# Mutating a Minibinder Against a C40 Family Peptidase

The target was a C40 family peptidase.

Target sequence: MASAIINTAKSYLNVPYVWGGTSVQGFDCSGFIQYVYGKHGVTLPRVTSDQYNAGTAISKSSLKPGDLVFFETYKPGASHVGIYLGNNQFIHASSGAGKVIISNLTSTYYTEHYIGSRRVLK

Starting binder sequence: QERDEPLSEEEKKIVEKMAEKLKKSGNVEGEIRFKRMMKENPNLSLDKQMEFFYELVALHIEEQEKKNQ

Predicted starting complex, target first:
Amino acid sequence: MASAIINTAKSYLNVPYVWGGTSVQGFDCSGFIQYVYGKHGVTLPRVTSDQYNAGTAISKSSLKPGDLVFFETYKPGASHVGIYLGNNQFIHASSGAGKVIISNLTSTYYTEHYIGSRRVLK
Amino acid sequence: QERDEPLSEEEKKIVEKMAEKLKKSGNVEGEIRFKRMMKENPNLSLDKQMEFFYELVALHIEEQEKKNQ
């Protein structure tokens, strides 16, 4: 399941970022998560803060590919989300990059803003 | 989107300060893109403009760290 989720997520690299986007024509951060997992029968909420309550809480040291990683950015609480790929990498829709990209959990920015992870796969 | 709500004068000052922070941090591409967003989308909600700002900062920091490796 995790490998299939990751392959689907990677197939959408460079898809444009669109505020409110939930389709292959454009995603926002939580719309990307919902779409990818939805294609594999895993129904997740639309909003990042609700996704932060889905599944089981996972510590950073216990992260596995397919886990969701969450960040606190422009507002209090979980406001950004991505899919952990392993090797300290995650894939996400970034408004800054204007598209779906892969970033590093170990960057100073994402280290400082990380607030938690969720496992939504069985 | 059919319409966005106009920013208040206080909100406009917040957005202008964000553009200034990008300039002062040496984030040239980020400042250019943020100013373009402001010009092309003057009524985009503050939350969306802030979200864009933070993601521009994230991208810049990651790019700087790659250059230092």

All structures and outcomes described here were computed, and none was confirmed by experiment.

## Candidate 1

The binder's third helix received two mutations, E to D at position 55 and H to Y at position 60. E55 had hydrogen-bonded to target S94 and Y110, while H60 had no lasting target contact.

When the pair was modeled, the complex was stabilized, and this candidate became the incumbent. D55 hydrogen-bonded to target S95, including its backbone, and Y60 stayed off the interface. The shorter acid may have suited this loop, although neither mutation was tested alone.

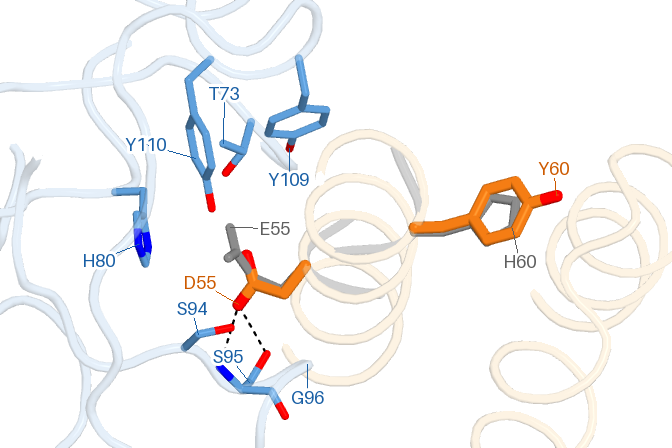
E to D at position 55 and H to Y at position 60, with target S94, S95 and Y110 (old side chains gray, new orange, target blue). Each close-up shows one of several predicted models, with close polar atoms joined by dashes; the description keeps to bonds found in a majority of the models.

## Candidate 2

The mutations were D to W at position 47 and D to S at position 55. D47 had rested against target Y74, and D55 had bonded to target S95.

This binder was predicted to match the incumbent, which was retained. W47 still met Y74, and S55 hydrogen-bonded to target S94 and the G96 backbone. A small hydroxyl could apparently stand in for the acid.

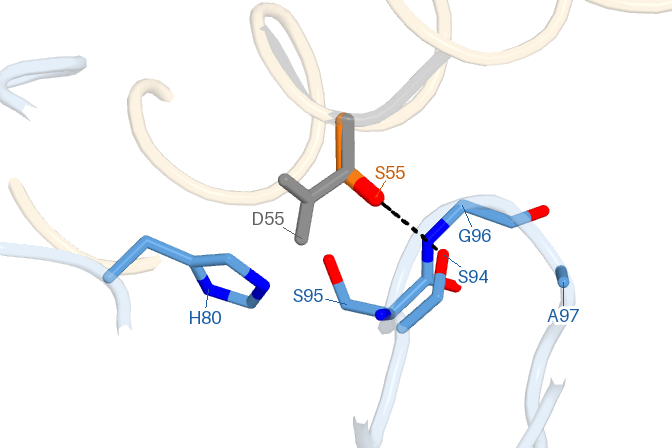
D to S at position 55, with target S94, S95 and G96.

## Candidate 3

This candidate carried D to F at position 47 and Y to R at position 54. D47 had touched target Y74. Y54 had packed against target T73, Y74 and H113, with a backbone hydrogen bond to Y109.

With these mutations, predicted binding weakened. F47 still touched Y74, but R54 kept only T73 and Y74. Since an aromatic residue had been tolerated at position 47, losing the tyrosine was the likelier cause.

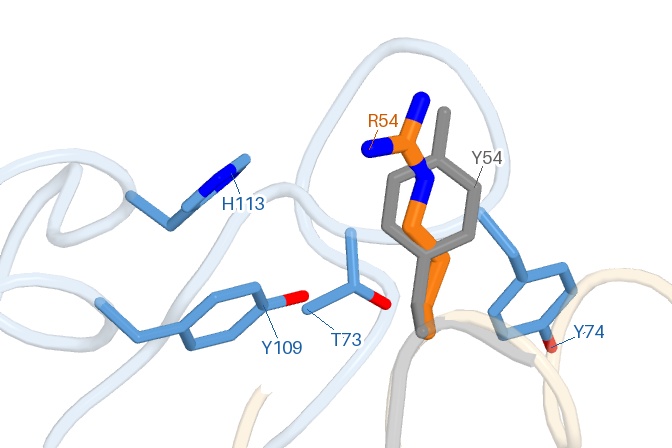
Y to R at position 54, with target T73, Y74, Y109 and H113.

## Candidate 4

The mutations were N to R at position 41 and D to E at position 47. N41 lay in a loop without stable target contact, and D47 lay against target Y74.

Computed binding was improved, making this the incumbent. R41 remained off the interface, while E47 kept Y74 and formed a salt bridge with target K75. Glutamate's extra length plausibly allowed that bridge, but its share of the gain was not established.

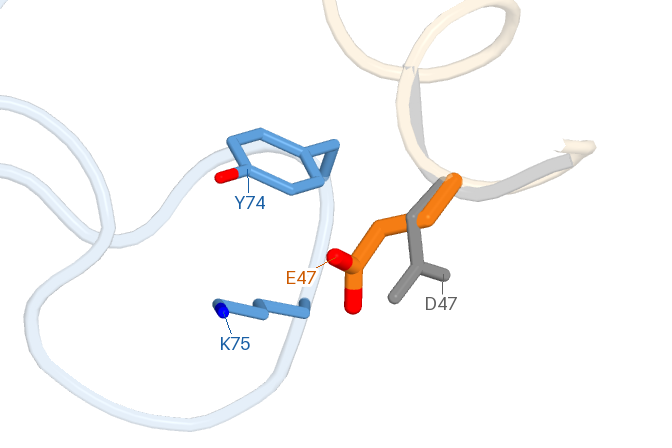
D to E at position 47, with target Y74 and K75.

## Candidate 5

The binder received L to M at position 44, D to R at position 55 and L to Q at position 59. L44 had touched target W19, D55 had bonded to target S95, and L59 had covered target G96 and A97.

The predicted verdict was much worse binding. No reliable bound arrangement emerged, so no contacts could explain it. A long cation may have fitted poorly where small polar residues had served at position 55.

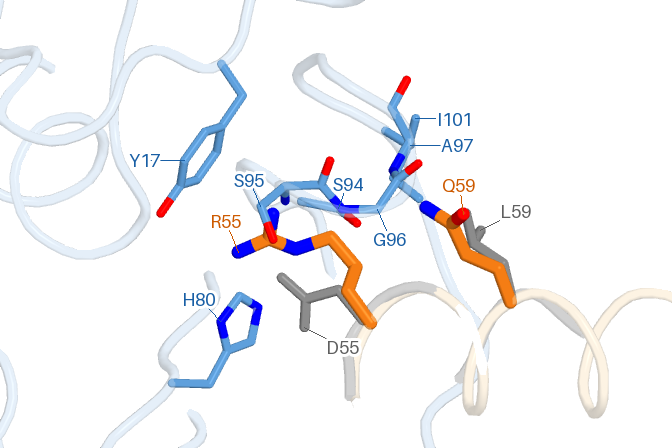
D to R at position 55 and L to Q at position 59, overlaid on the earlier pose, with target S95, G96 and A97.

## Candidate 6

The mutations were E to F at position 51 and D to N at position 55. E51 had hydrogen-bonded to target Y17 and W19 and touched Y74, while D55 had bonded to target S95.

The resulting sequence was predicted to bind more loosely. F51 packed broadly against target W19, T73, Y74, H80 and S95, and N55 merely touched S95. Both positions lost their hydrogen bonds, which added packing apparently could not replace.

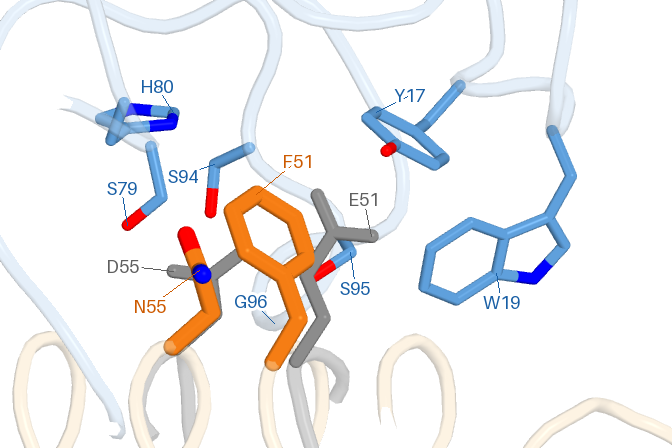
E to F at position 51 and D to N at position 55, with target Y17, W19, H80 and S95.

## Candidate 7

This candidate combined A to S at position 58 with E to D at position 62. A58 had sat against target Y109 and Y110. E62 had touched target S103 and hydrogen-bonded to N104.

In the model, the complex was destabilized. S58 added a hydrogen bond to Y110, while D62 left the target's strand and bonded to S107. Aspartate may have been too short, or serine too polar beside the rings.

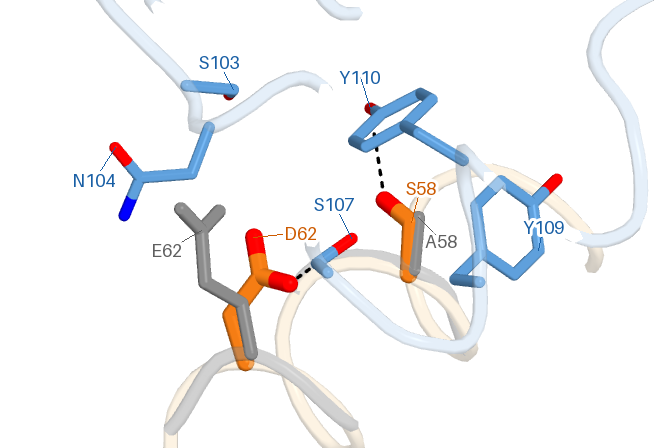
A to S at position 58 and E to D at position 62, with target N104, S107, Y109 and Y110.

## Candidate 8

The mutations were F to L at position 52 and D to N at position 55. F52 had spanned target W19, S95 and G96, and D55 had bonded to S95.

This binder was predicted to underperform the incumbent. L52 no longer reached G96, and N55 bonded to S95 but not to its backbone. Reduced coverage of the loop, loss of the charge, or both could have been responsible.

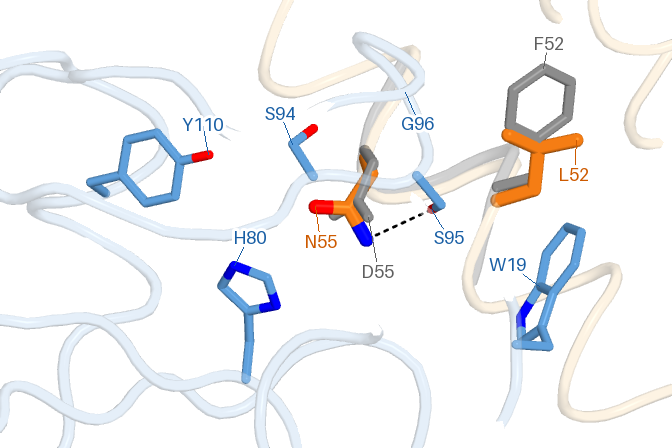
F to L at position 52 and D to N at position 55, with target W19, S95 and G96.

## Candidate 9

The binder received E to V at position 51, D to N at position 55 and E to Q at position 62. These acids had hydrogen-bonded to target Y17 and W19, to S95, and to N104, respectively.

With all three replaced, predicted binding weakened sharply. The binder could not be placed with confidence. Removing several carboxylates, which are strong hydrogen bond acceptors, may have left too little to anchor the helix.

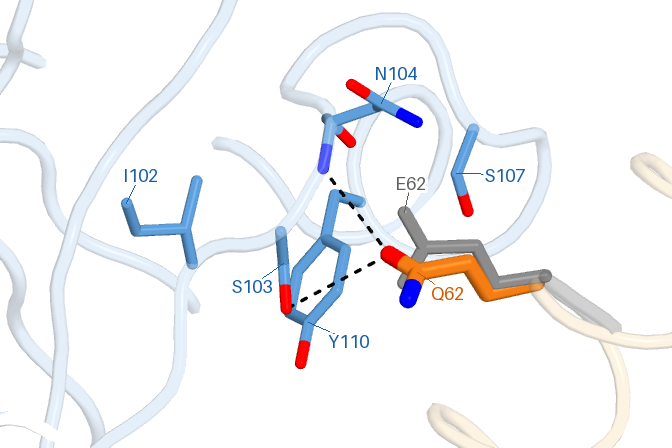
E to Q at position 62, with target S103, N104 and S107.

## Candidate 10

The mutations were E to L at position 51 and L to A at position 56. E51 had bonded to target Y17 and W19 and touched Y74, and L56 had covered target G96.

Modeled binding was severely impaired. L51 retained only Y74, A56 scarcely reached G96, and binder F52 lost target W19. Lost hydrogen bonds and thinner packing probably both contributed.

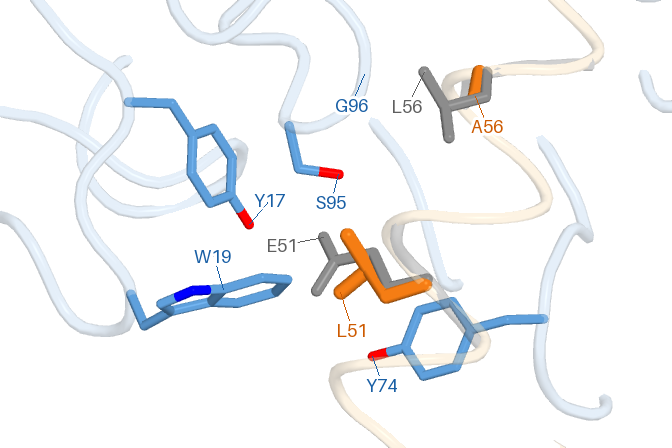
E to L at position 51 and L to A at position 56, with target Y17, W19, Y74 and G96.

## Candidate 11

This candidate carried L to M at position 56 and V to D at position 57. L56 had packed against target G96, and V57 against target Y109.

The computed verdict was worse binding. M56 preserved its contact, whereas D57 only grazed Y109. A charged group was probably a poor substitute for valine's nonpolar surface beside that ring.

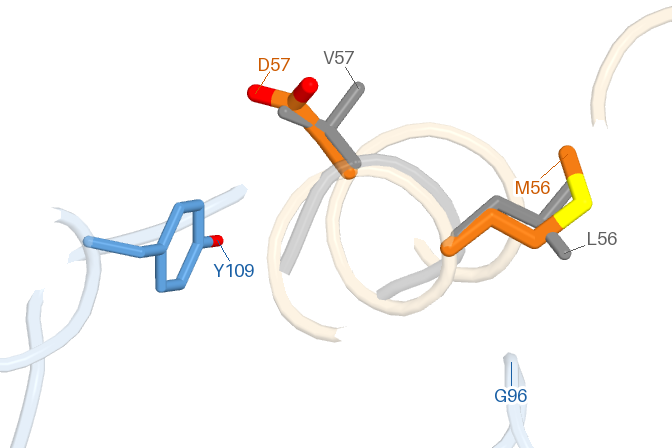
L to M at position 56 and V to D at position 57, with target G96 and Y109.

## Candidate 12

The mutations were M to I at position 37, F to S at position 52 and L to Y at position 56. M37, in the second helix, had no persistent target contact. F52 had touched target W19, S95 and G96, and L56 had touched G96.

This sequence was predicted to bind far more loosely, and it yielded no dependable pose. Losing the F52 ring was a plausible cause, though the other mutations could not be excluded.

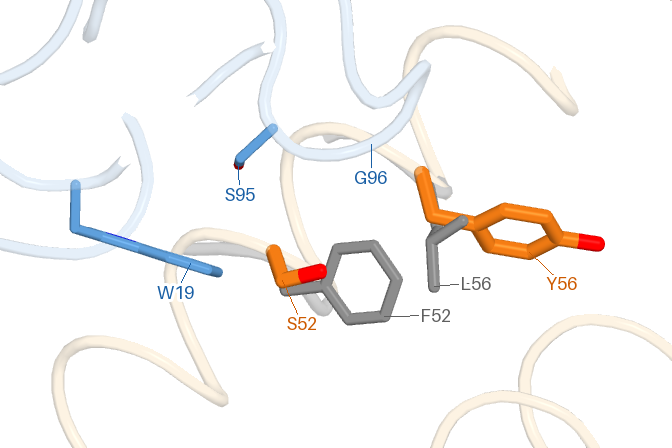
F to S at position 52 and L to Y at position 56, with target W19, S95 and G96.

## Candidate 13

The binder received K to E at position 48, L to R at position 59 and E to D at position 65. K48 had touched target W19, and L59 target G96 and A97. E65 had touched target S107 and hydrogen-bonded to T108.

When these mutations were modeled, the complex was stabilized, giving a new incumbent. R59 kept leucine's contacts, reached target I101 and hydrogen-bonded to target S94 and Y110. E48 added a backbone hydrogen bond to W19, D65 held T108, and binder D55 shifted toward S94. Arginine's long stem and hydrogen-donating tip offered a reasonable explanation, although it was not tested alone.

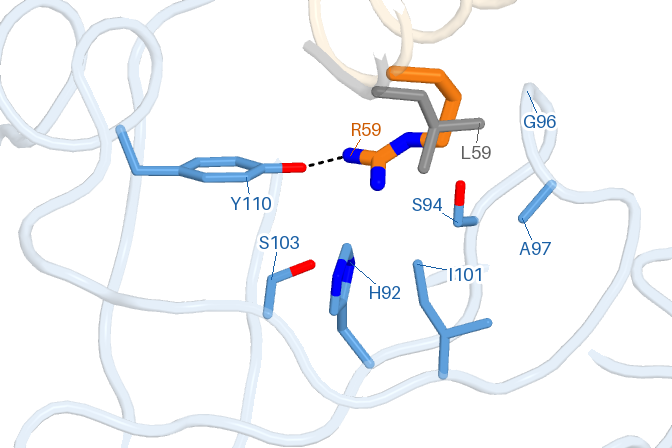
L to R at position 59, with target S94, A97, I101 and Y110.

## Candidate 14

The mutations were R to E at position 59 and E to L at position 62. R59 had bonded to target S94 and Y110, while E62 had bonded to target S103 and touched Y110.

This binder was predicted to fall far short of the incumbent. E59 touched only target G96 and A97, and L62 only target S107. The loss of hydrogen bonds at both positions probably loosened this part of the helix.

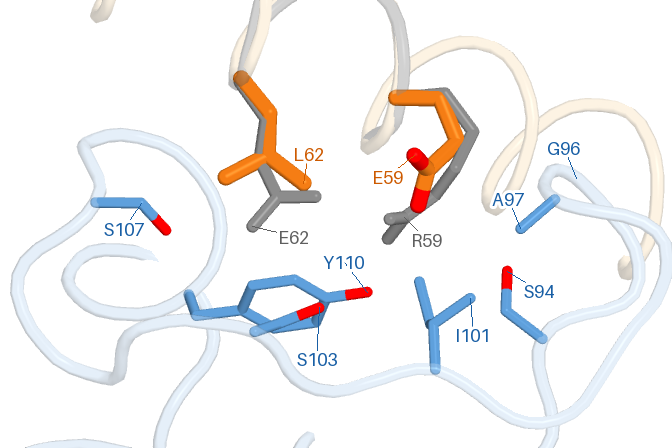
R to E at position 59 and E to L at position 62, with target S94, S103, S107 and Y110.

## Candidate 15

This candidate combined E to Q at position 48 with E to M at position 51. Both glutamates had hydrogen-bonded to target W19, E48 through backbone. E51 had also bonded to target S95 and touched Y74.

With this pair, predicted binding weakened greatly. Q48 merely touched W19, and M51 only Y74. Methionine offered glutamate's reach without its carboxylate, again suggesting that position 51 needed a hydrogen bond acceptor.

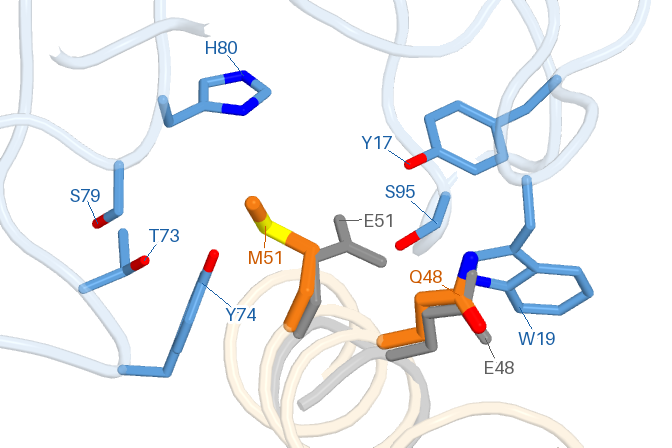
E to Q at position 48 and E to M at position 51, with target W19, Y74 and S95.

## Candidate 16

The mutations were E to M at position 47, F to R at position 52 and R to D at position 59. E47 had engaged target Y74 and K75, F52 had covered target W19, S95 and G96, and R59 had bonded to target S94 and Y110.

Computed binding was heavily impaired, and no trustworthy pose remained. The causes could not be separated, but the result agreed with earlier losses on replacing F52 or R59.

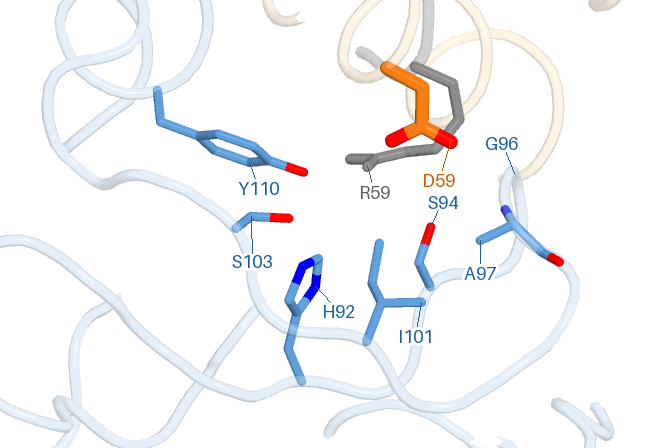
R to D at position 59, with target S94, I101 and Y110.

## Candidate 17

The binder received E to D at position 47 and E to Q at position 48. E47 had touched target Y74 and formed a salt bridge with K75, while E48 had contacted target W19.

The predicted verdict was steady binding, so the incumbent stayed. D47 kept Y74 without the salt bridge, and Q48 preserved both the packing and the backbone bond to W19. The bridge therefore seemed dispensable, and methionine at position 51 became the likelier cause of the loss in candidate 15.

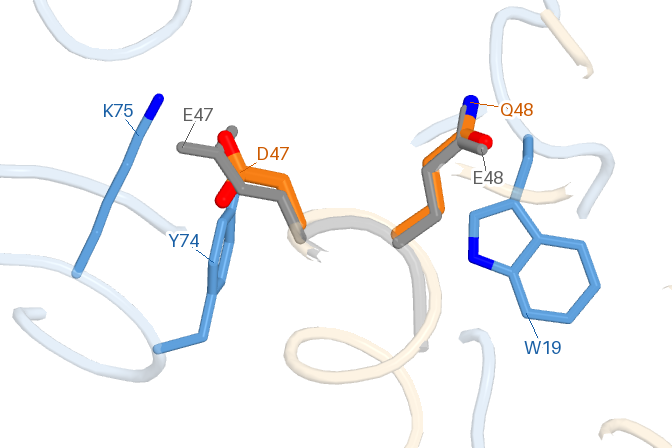
E to D at position 47 and E to Q at position 48, with target W19, Y74 and K75.

## Candidate 18

The mutations were E to V at position 51 and R to Y at position 59. E51 had hydrogen-bonded to target W19 and S95, and R59 to target S94 and Y110.

This sequence was predicted to bind much more loosely. V51 packed against target W19 and Y74, and Y59 against target G96 and A97, but neither formed hydrogen bonds. Packing alone again appeared insufficient.

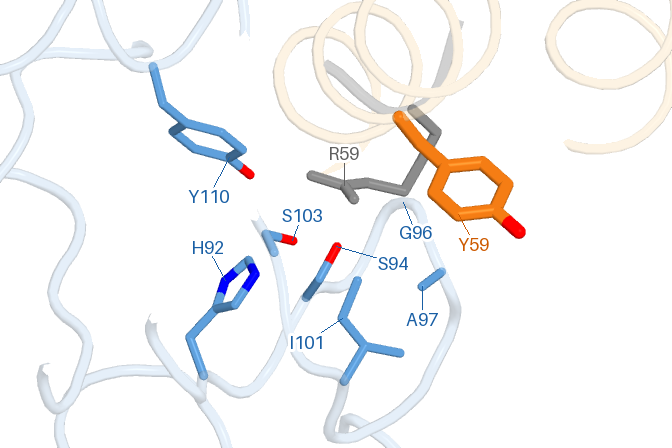
R to Y at position 59, with target S94, G96, A97 and Y110.

## What the target favored

Candidate 13 was the best design overall, with a confidently modeled interface and far better predicted binding than the start. It carried R41, E47, E48, D55, R59, Y60 and D65, inherited from candidates 1, 4 and 13.

Final binder sequence: QERDEPLSEEEKKIVEKMAEKLKKSGNVEGEIRFKRMMKERPNLSLEEQMEFFYDLVARYIEEQDKKNQ

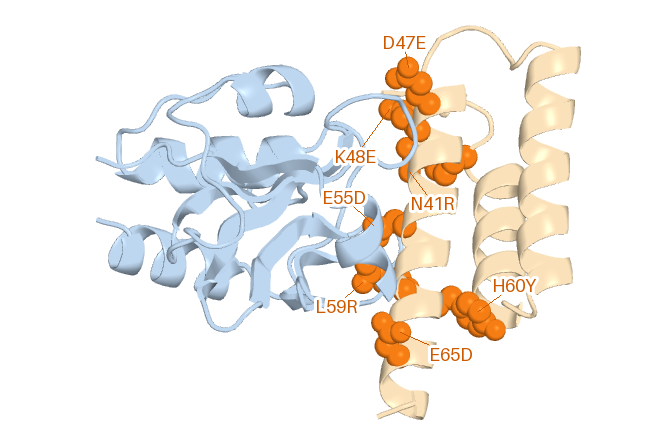
The final complex, with the target pale blue, the binder pale orange and side chains differing from the start as orange spheres.

The predictions favored an interface carried by the binder's third helix. Its polar anchors were glutamate at position 51 for target W19 and S95, aspartate or perhaps serine at position 55 for target residues S94 to G96, arginine at position 59 for target S94 and Y110, and glutamate at position 62 for target S103. Between them, the models preferred aromatic rings at binder positions 52 and 54 and nonpolar side chains at 56 to 58, covering target W19, Y74, G96 and Y109. Binder positions 47 and 48 were more permissive.

Because mutations always came in groups, these preferences remained inferences. The predictions argued against nonpolar residues at binder position 51, asparagine or arginine at 55, acids at 57 or 59, and replacing F52, Y54 or E62.